Client: The target is a carrier domain-containing protein with this sequence: MLIAADITALVHQEINALLAEAERPTHPTLTGSEFLHELGLNSLLLARLVIQLEMELGVDPFEEEYVISDVRTVGALSDAYVRTVEQLAATAV

The starting binder is a nanobody with this one: QLQLVESGGGLVQAGGSMRLSCAASRNIKIDLMGWHRQAPGKQRELVAKIYMESTDYADSVKGRFTISRDNTKNTVYLQMNSLKVEDTAVYYCAAFDFRTKEIYWGQGTQVTVSS

Predicted structure:
């Protein structure tokens, strides 16, 4: 299942929405190599991002398999969601 | 808490086309939706699945079948082209809820392909 692009786009969108809400500069062309903390996503904003992504995607990678403190880049964050969705989808429908 | 109702099945000649519909009782935007089929005397098998904009197909139907979704109608479709007698089966709509890890099934719709 080729879902990586959809999830990645959603992750980028939600990062920018949180930065805008926090009155910080947004990044319309995220590539995935960016460090989350350098974009201005402190621990509070990152926790809010994870909650919002769970609401939008229905999955929580940090429940079991991933540790949020080990996720340092935009790409690592989106990969956590992509791999979790792919794993569950492979065992479900 | 999710009901799925399939429709659109029936009798069709080999080489023909048919579209199945699956109406859901709630928003399915974040669900993994799929079509399965069960031919007489065989095990139920996955045909196609869709999550958001991403689709996947069984090898036996790739290039002939297309799964799609209309989120405004909470409906998933299966467009079946170049139908073969081997496609004869009861087709079931399925939904997987990632949050609860529950799977929901419709009651099925019969597709019969005559030669």
């Amino acid at each position: 299942m080729l879902i990586a692009a959809d999830i990645t786009a959603l992750v980028h969108q939600e990062i920018n929405a949180l930065l805008a809400e926090a009155e910080r500069p947004t990044h319309p062309t995220l590539t995935g190599s960016e460090f989350l903390h350098e974009l201005g996503l402190n621990s509070l904003l990152l926790a809010r991002l994870v909650i919002q992504l769970e609401m939008e995607l229905g999955v929580d990678p940090f429940e079991e398999e991933y540790v949020i403190s080990d996720v340092r880049t935009v790409g690592a964050l989106s990969d956590a969601y992509v791999r979790t969705v792919e794993q569950l989808a492979a065992t479900a429908v | 808490q999710l009901q799925l109702v399939e429709s659109g099945g029936g009798l069709v000649q080999a080489g023909g086309s048919m579209r199945l519909s699956c109406a859901a009782s709630r928003n399915i935007k974040i669900d993994l939706m799929g079509w399965h089929r069960q031919a007489p005397g065989k095990q139920r098998e996955l045909v196609a699945k869709i999550y958001m904009e991403s689709t996947d197909y069984a090898d036996s139907v790739k290039g002939r079948f297309t799964i799609s979704r209309d989120n405004t109608k909470n409906t998933v479709y299966l467009q079946m082209n170049s139908l073969k007698v081997e496609d004869t089966a009861v087709y079931y709509c399925a939904a997987f809820d990632f949050r609860t890890k529950e799977i929901y099934w419709g009651q099925g719709t019969q597709v019969t392909v005559s030669s």

Where do they meet?

Consultant: The modelled site is largely hydrophobic. It includes the target's helical residues I3, D6, I7, L10, E54 to L57, V85, L88 and A89, and its loop residues M1, L2, G58, V59, A92 and V93. Numbering is sequential along each chain, with no antibody scheme. All structures and effects here come from computation, and none from experiment.

Client: The first step is E53T in the binder's CDR2, where the backbone of E53 hydrogen-bonds to target D6. Should I expect it to leave binding intact, or change it?

Consultant: Change it, for the better, by prediction, so this variant becomes the current lead. T53 keeps the backbone bond and adds a side-chain hydrogen bond to D6, while binder I30 picks up target E56. A neutral hydroxyl probably suits the aspartate better than another negative charge does.

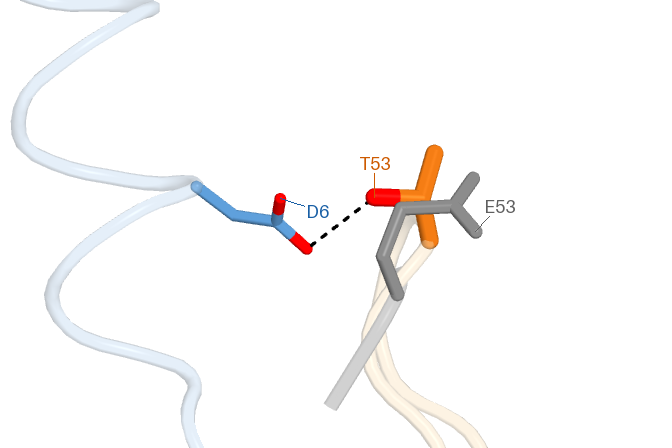
E53T beside target D6, with the old side chain gray, the new one orange and the target's residues blue. These views use one predicted model apiece and draw its polar contacts as dashes; the text counts only contacts that most of the models share.

Client: In CDR1, I30 now rests against target E56, L57 and G58. For the I30F variant, which way does binding move, if at all?

Consultant: Sharply upward in the prediction, and the mutation joins E53T in the current lead. F30 contacts target L10, E56 and L57. Binder R99 gains a hydrogen bond to the backbone of target M55, while binder M52 loses L57. The larger ring seems to reach a hydrophobic patch at L10 that isoleucine misses.

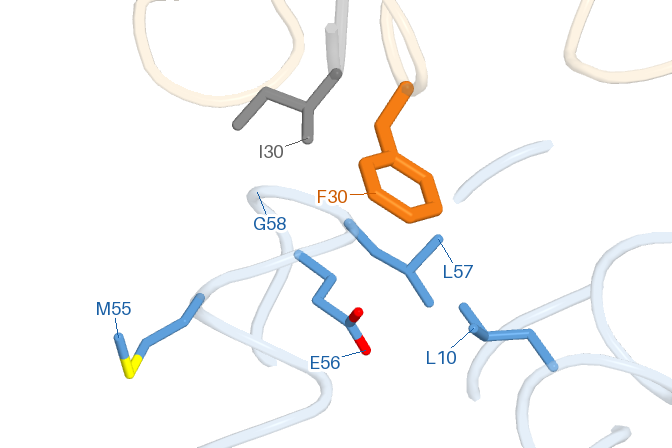
I30F with target L10 and M55 to G58.

Client: I103 in CDR3 lies against target A92. What happens to binding with I103T?

Consultant: It is predicted to go up, so the current lead takes this mutation too. T103 only grazes target V93, but the binder's framework residues H36 and W105 now pack against that valine. The benefit may be indirect, with a smaller side chain letting the target's tail settle onto the framework.

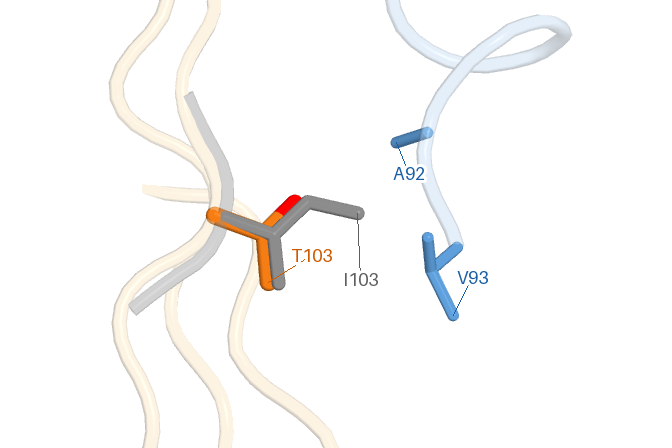
I103T with target A92 and V93.

Client: F30I puts isoleucine back in place of the ring that touches target L10, E56 and L57. Should I expect binding to hold or change?

Consultant: Expect a large change for the worse, so F30 stays. I30 touches E56, L57 and G58 but misses L10. Binder Y51 loses target I7, and binder R99 its bond to M55. New contacts, including a salt bridge from binder K29 to E56, apparently cannot replace the ring's packing.

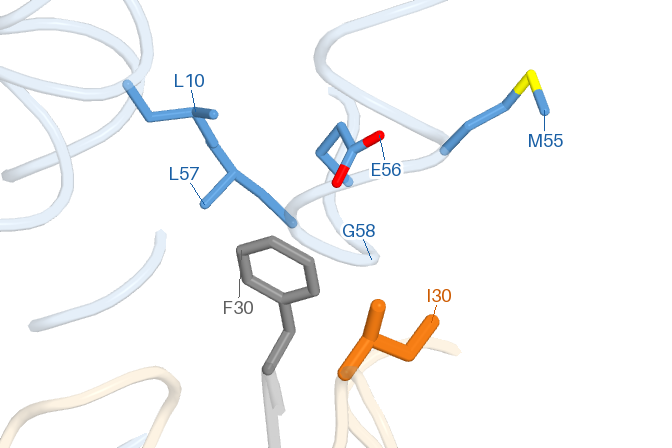
F30I with target L10 and M55 to G58.

Client: S54 in CDR2 sits against target M1 and L2, and hydrogen-bonds to D6 and the backbone of L2 and I3. In which direction, if any, does S54T move binding?

Consultant: No clear shift is predicted, and the current lead keeps serine. T54 retains the bonds to L2 and D6, and trades the bond to I3 for packing against it. Threonine is still small and carries a hydroxyl, which probably lets it do much the same job.

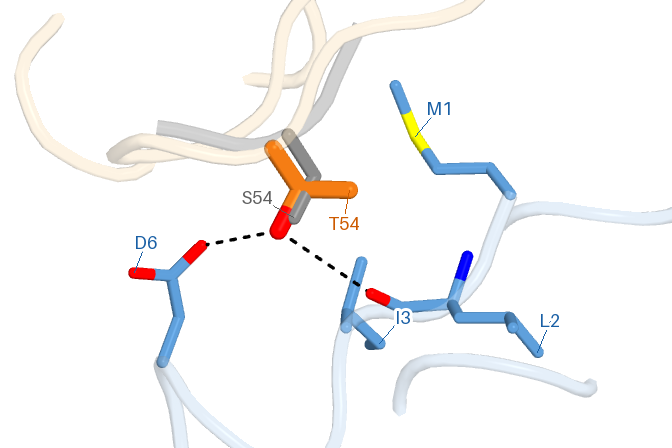
S54T with target M1, L2, I3 and D6.

Client: F98 in CDR3 nestles among target V59, V85, L88 and A89. What happens to binding in the F98D variant?

Consultant: It is predicted to fall steeply, and F98 stays. The variant has no reliable modelled pose, so its contacts are unknown. A likely cause is that aspartate removes a broad nonpolar surface and brings a charge that is costly to bury among hydrophobic side chains.

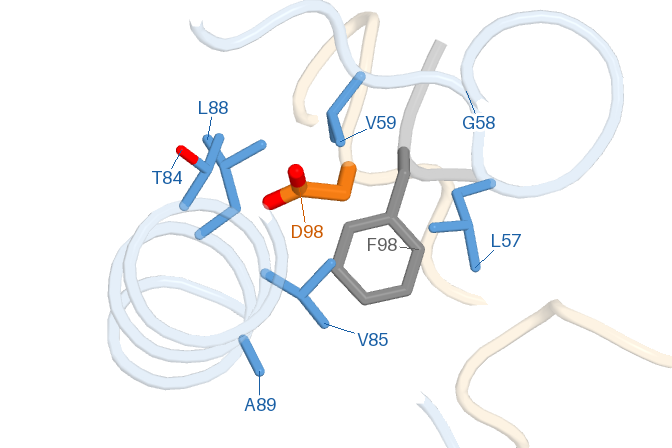
F98D laid onto the earlier design's pose, with target residues including V59, V85, L88 and A89.

Client: Back at binder F30, which touches target L10, E56 and L57, should I expect F30P to leave binding intact?

Consultant: No, expect a change for the worse, so it is not carried forward. P30 only brushes target M55 to G58, and binder R99 loses M55 and G58, although binder K29 and Y51 gain contacts with E56 and L57 respectively. Proline's compact ring probably cannot fill the space that phenylalanine occupies.

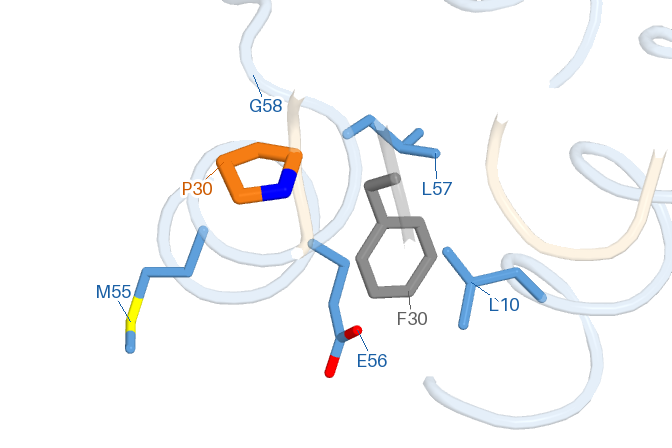
F30P with target L10 and M55 to G58.

Client: S54I replaces the serine that bonds to target D6 and the backbone of L2 and I3. What is the direction of any change?

Consultant: Far downward for predicted binding, so serine stays. No trustworthy pose emerges to show new contacts. Isoleucine branches near the backbone just as the tolerated threonine does, which points to the missing hydroxyl, the extra bulk or both.

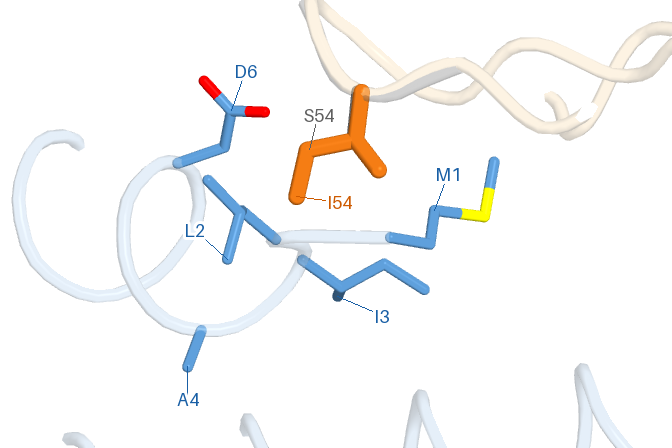
S54I laid onto the earlier design's pose, with target M1 to A4 and D6.

Client: M52 in CDR2 leans on target D6 in the current lead. What happens to binding with M52R?

Consultant: It drops a long way in the prediction, and M52 is retained. R52 forms salt bridges with target D6 and E56, bonds to the E56 backbone and touches L57. However, binder F30 shifts off target L10 toward M55 and G58, binder Y51 loses I7, and binder H36 loses V93. The new charge pairs seem to come at the expense of more valuable hydrophobic packing.

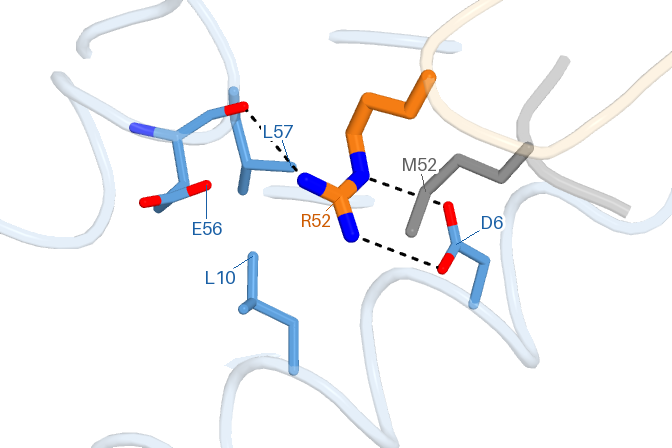
M52R with target D6, L10, E56 and L57.

Client: F98Y adds a hydroxyl to the ring lying among target V59, V85, L88 and A89. Should I expect binding to hold or change?

Consultant: Expect it to change greatly for the worse, leaving the current lead as it is. The pose is too uncertain to read contacts from. The hydrophobic pocket may have neither room nor a hydrogen-bond partner for the hydroxyl.

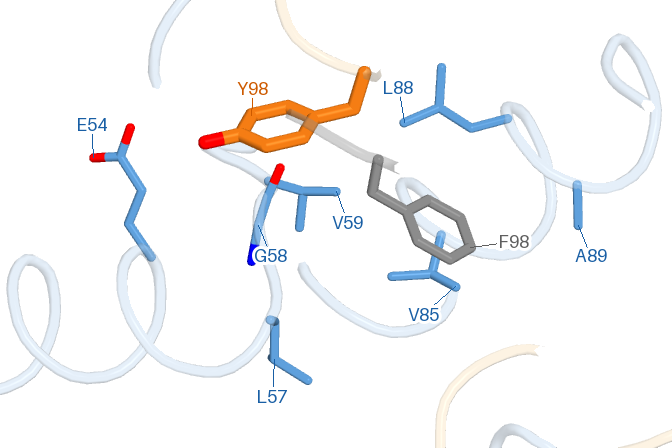
F98Y with target residues including V59, V85, L88 and A89.

Client: F30V puts valine where the binder's ring meets target L10, E56 and L57. Which way does binding go, if anywhere?

Consultant: Downward, as computed, so F30 remains. V30 touches E56, L57 and G58, and binder R99 loses M55 and G58. Like isoleucine and proline, valine misses L10, the likely shared cost. The contacts do not explain why isoleucine fares worst of these.

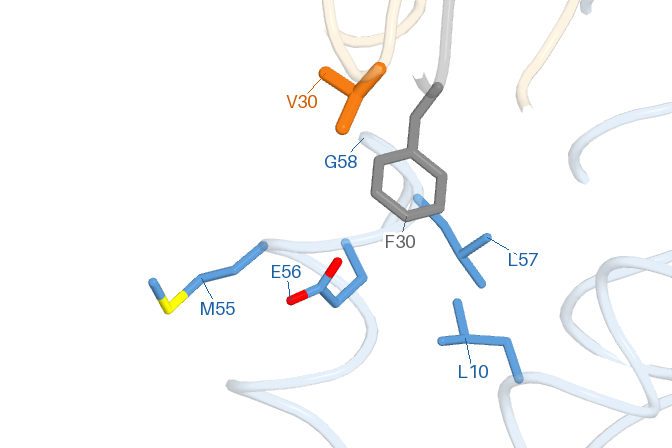
F30V with target L10 and M55 to G58.

Client: What happens with S54L, at the serine that hydrogen-bonds to target L2, I3 and D6?

Consultant: Binding is predicted to weaken greatly, and the mutation is left out. This variant cannot be placed on the target with confidence. As with isoleucine, a bulky nonpolar side chain probably fits poorly where a small hydroxyl meets backbone groups and a carboxylate.

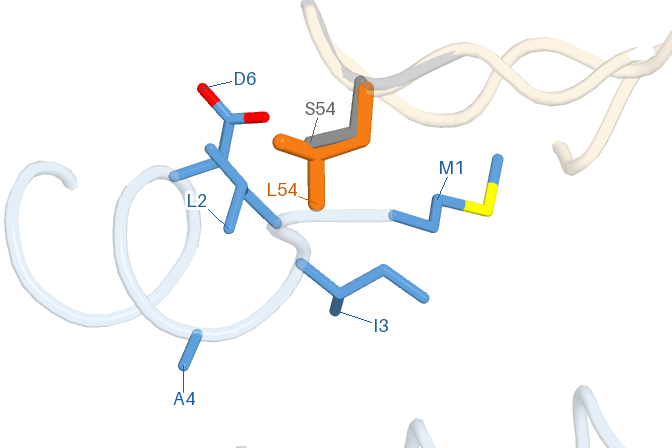
S54L laid onto the earlier design's pose, with target M1 to A4 and D6.

Client: F30Y adds a hydroxyl to the ring against target L10, E56 and L57. Should I expect it to leave binding intact, or change it?

Consultant: Leave it about intact, by prediction, and the current lead keeps F30. Y30 preserves that packing and hydrogen-bonds to E56, while binder S54 gains contact with target I3. The aromatic ring appears to be what matters. Here the hydroxyl finds a polar partner, which may be why tyrosine is tolerated at 30 and not at 98.

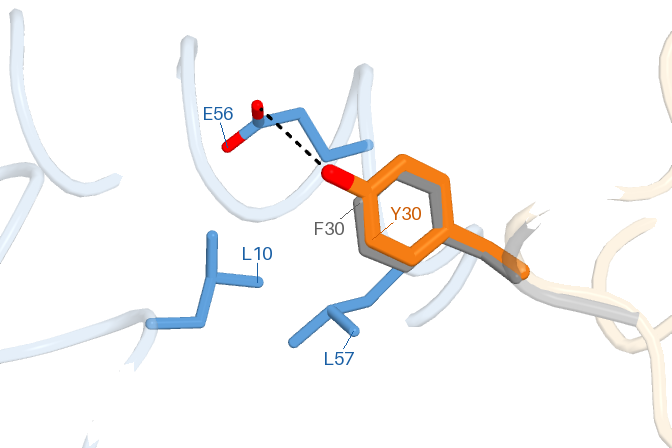
F30Y with target L10, E56 and L57.

Client: T55 in CDR2 makes only glancing contact with target M1. For T55V, what is the direction of any change in binding?

Consultant: No directional change is predicted, so T55 stays. V55 likewise just skims M1. The side chains have similar shapes, and the hydroxyl seems to contribute little at this edge of the interface.

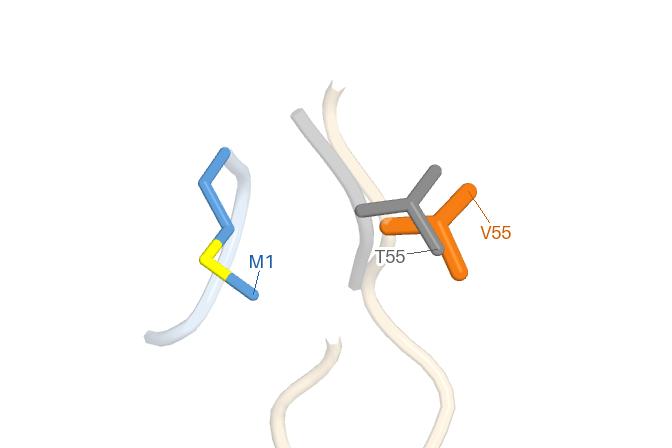
T55V with target M1.

Client: Binder T53 rests on target D6 and bonds to it through both backbone and side chain. What happens to binding with T53N?

Consultant: It is expected to stay put, and threonine is kept. N53 loses the packing but makes both kinds of hydrogen bond to D6. That fits the idea that this position favors a neutral hydrogen-bond donor, with some freedom in shape.

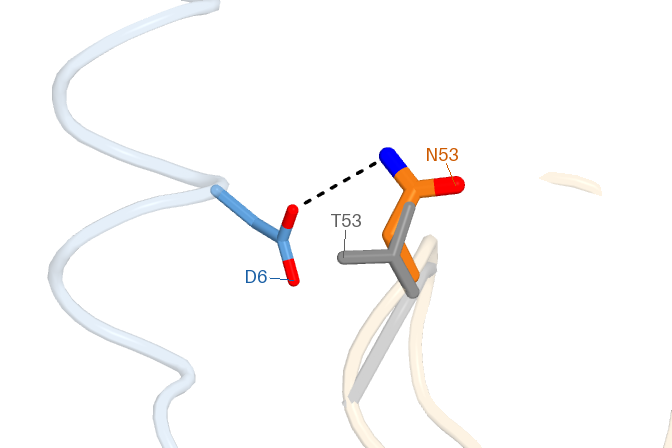
T53N with target D6.

Client: F96 in CDR3 covers target L88 and A92. Should I expect F96I to preserve binding or alter it?

Consultant: Alter it, much for the worse in the prediction, so F96 stays. I96 keeps A92 but loses L88. Binder F98 also loses target A89, and binder W105 loses V93. The ring probably both spans this surface and supports the neighboring packing, which hydrophobicity alone does not ensure.

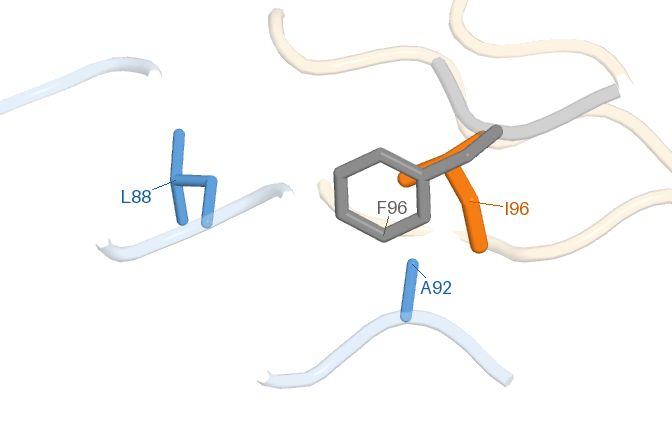
F96I with target L88 and A92.

Client: R99 in CDR3 bonds to the backbone of target M55 and lies against G58. Which way, if any, does R99Q move binding?

Consultant: Neither way appreciably, as computed, and arginine is retained. Q99 lacks the bond and scarcely reaches G58. Those contacts may be worth little, perhaps because water can satisfy the same backbone group.

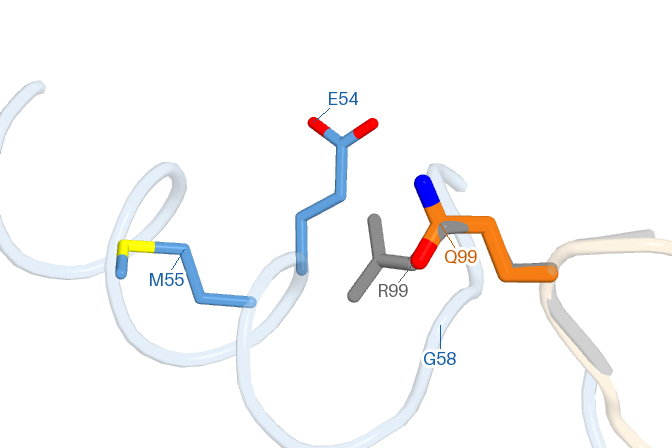
R99Q with target E54, M55 and G58.

Client: Which design ranks best overall?

Consultant: The current lead, E53T/I30F/I103T, which has a confidently modelled interface and is predicted to bind far better than the start. Its sequence is: QLQLVESGGGLVQAGGSMRLSCAASRNIKFDLMGWHRQAPGKQRELVAKIYMTSTDYADSVKGRFTISRDNTKNTVYLQMNSLKVEDTAVYYCAAFDFRTKETYWGQGTQVTVSS

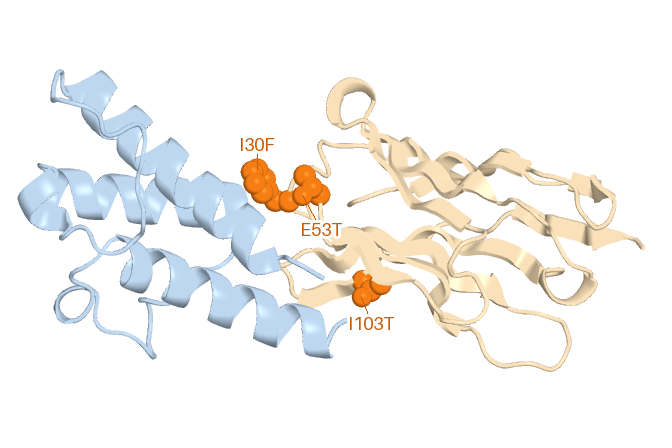
The whole final complex, with the target pale blue, the binder pale orange and the E53T/I30F/I103T side chains as orange spheres.

Client: So what does this target want from a binder?

Consultant: The predictions favor aromatic rings on its hydrophobic surface. That means phenylalanine or tyrosine at binder position 30 to reach target L10, F96 across L88 and A92, and F98 among V59, V85, L88 and A89. Binder Y51 also packs against target I3, I7 and V85, though no step tests it.

Around target D6 and the N-terminal backbone, they favor small, neutral hydrogen-bonding side chains: threonine or asparagine at binder position 53, and serine or threonine at 54. Threonine is preferred to isoleucine at 103, while 55 tolerates valine and 99 tolerates glutamine.

They argue against isoleucine, valine or proline at 30, bulky hydrophobes at 54, isoleucine at 96, and a negative charge or even an added hydroxyl at 98. They also disfavor glutamate at 53 beside target D6, and arginine at 52, where salt bridges appear to be a poor trade for hydrophobic packing.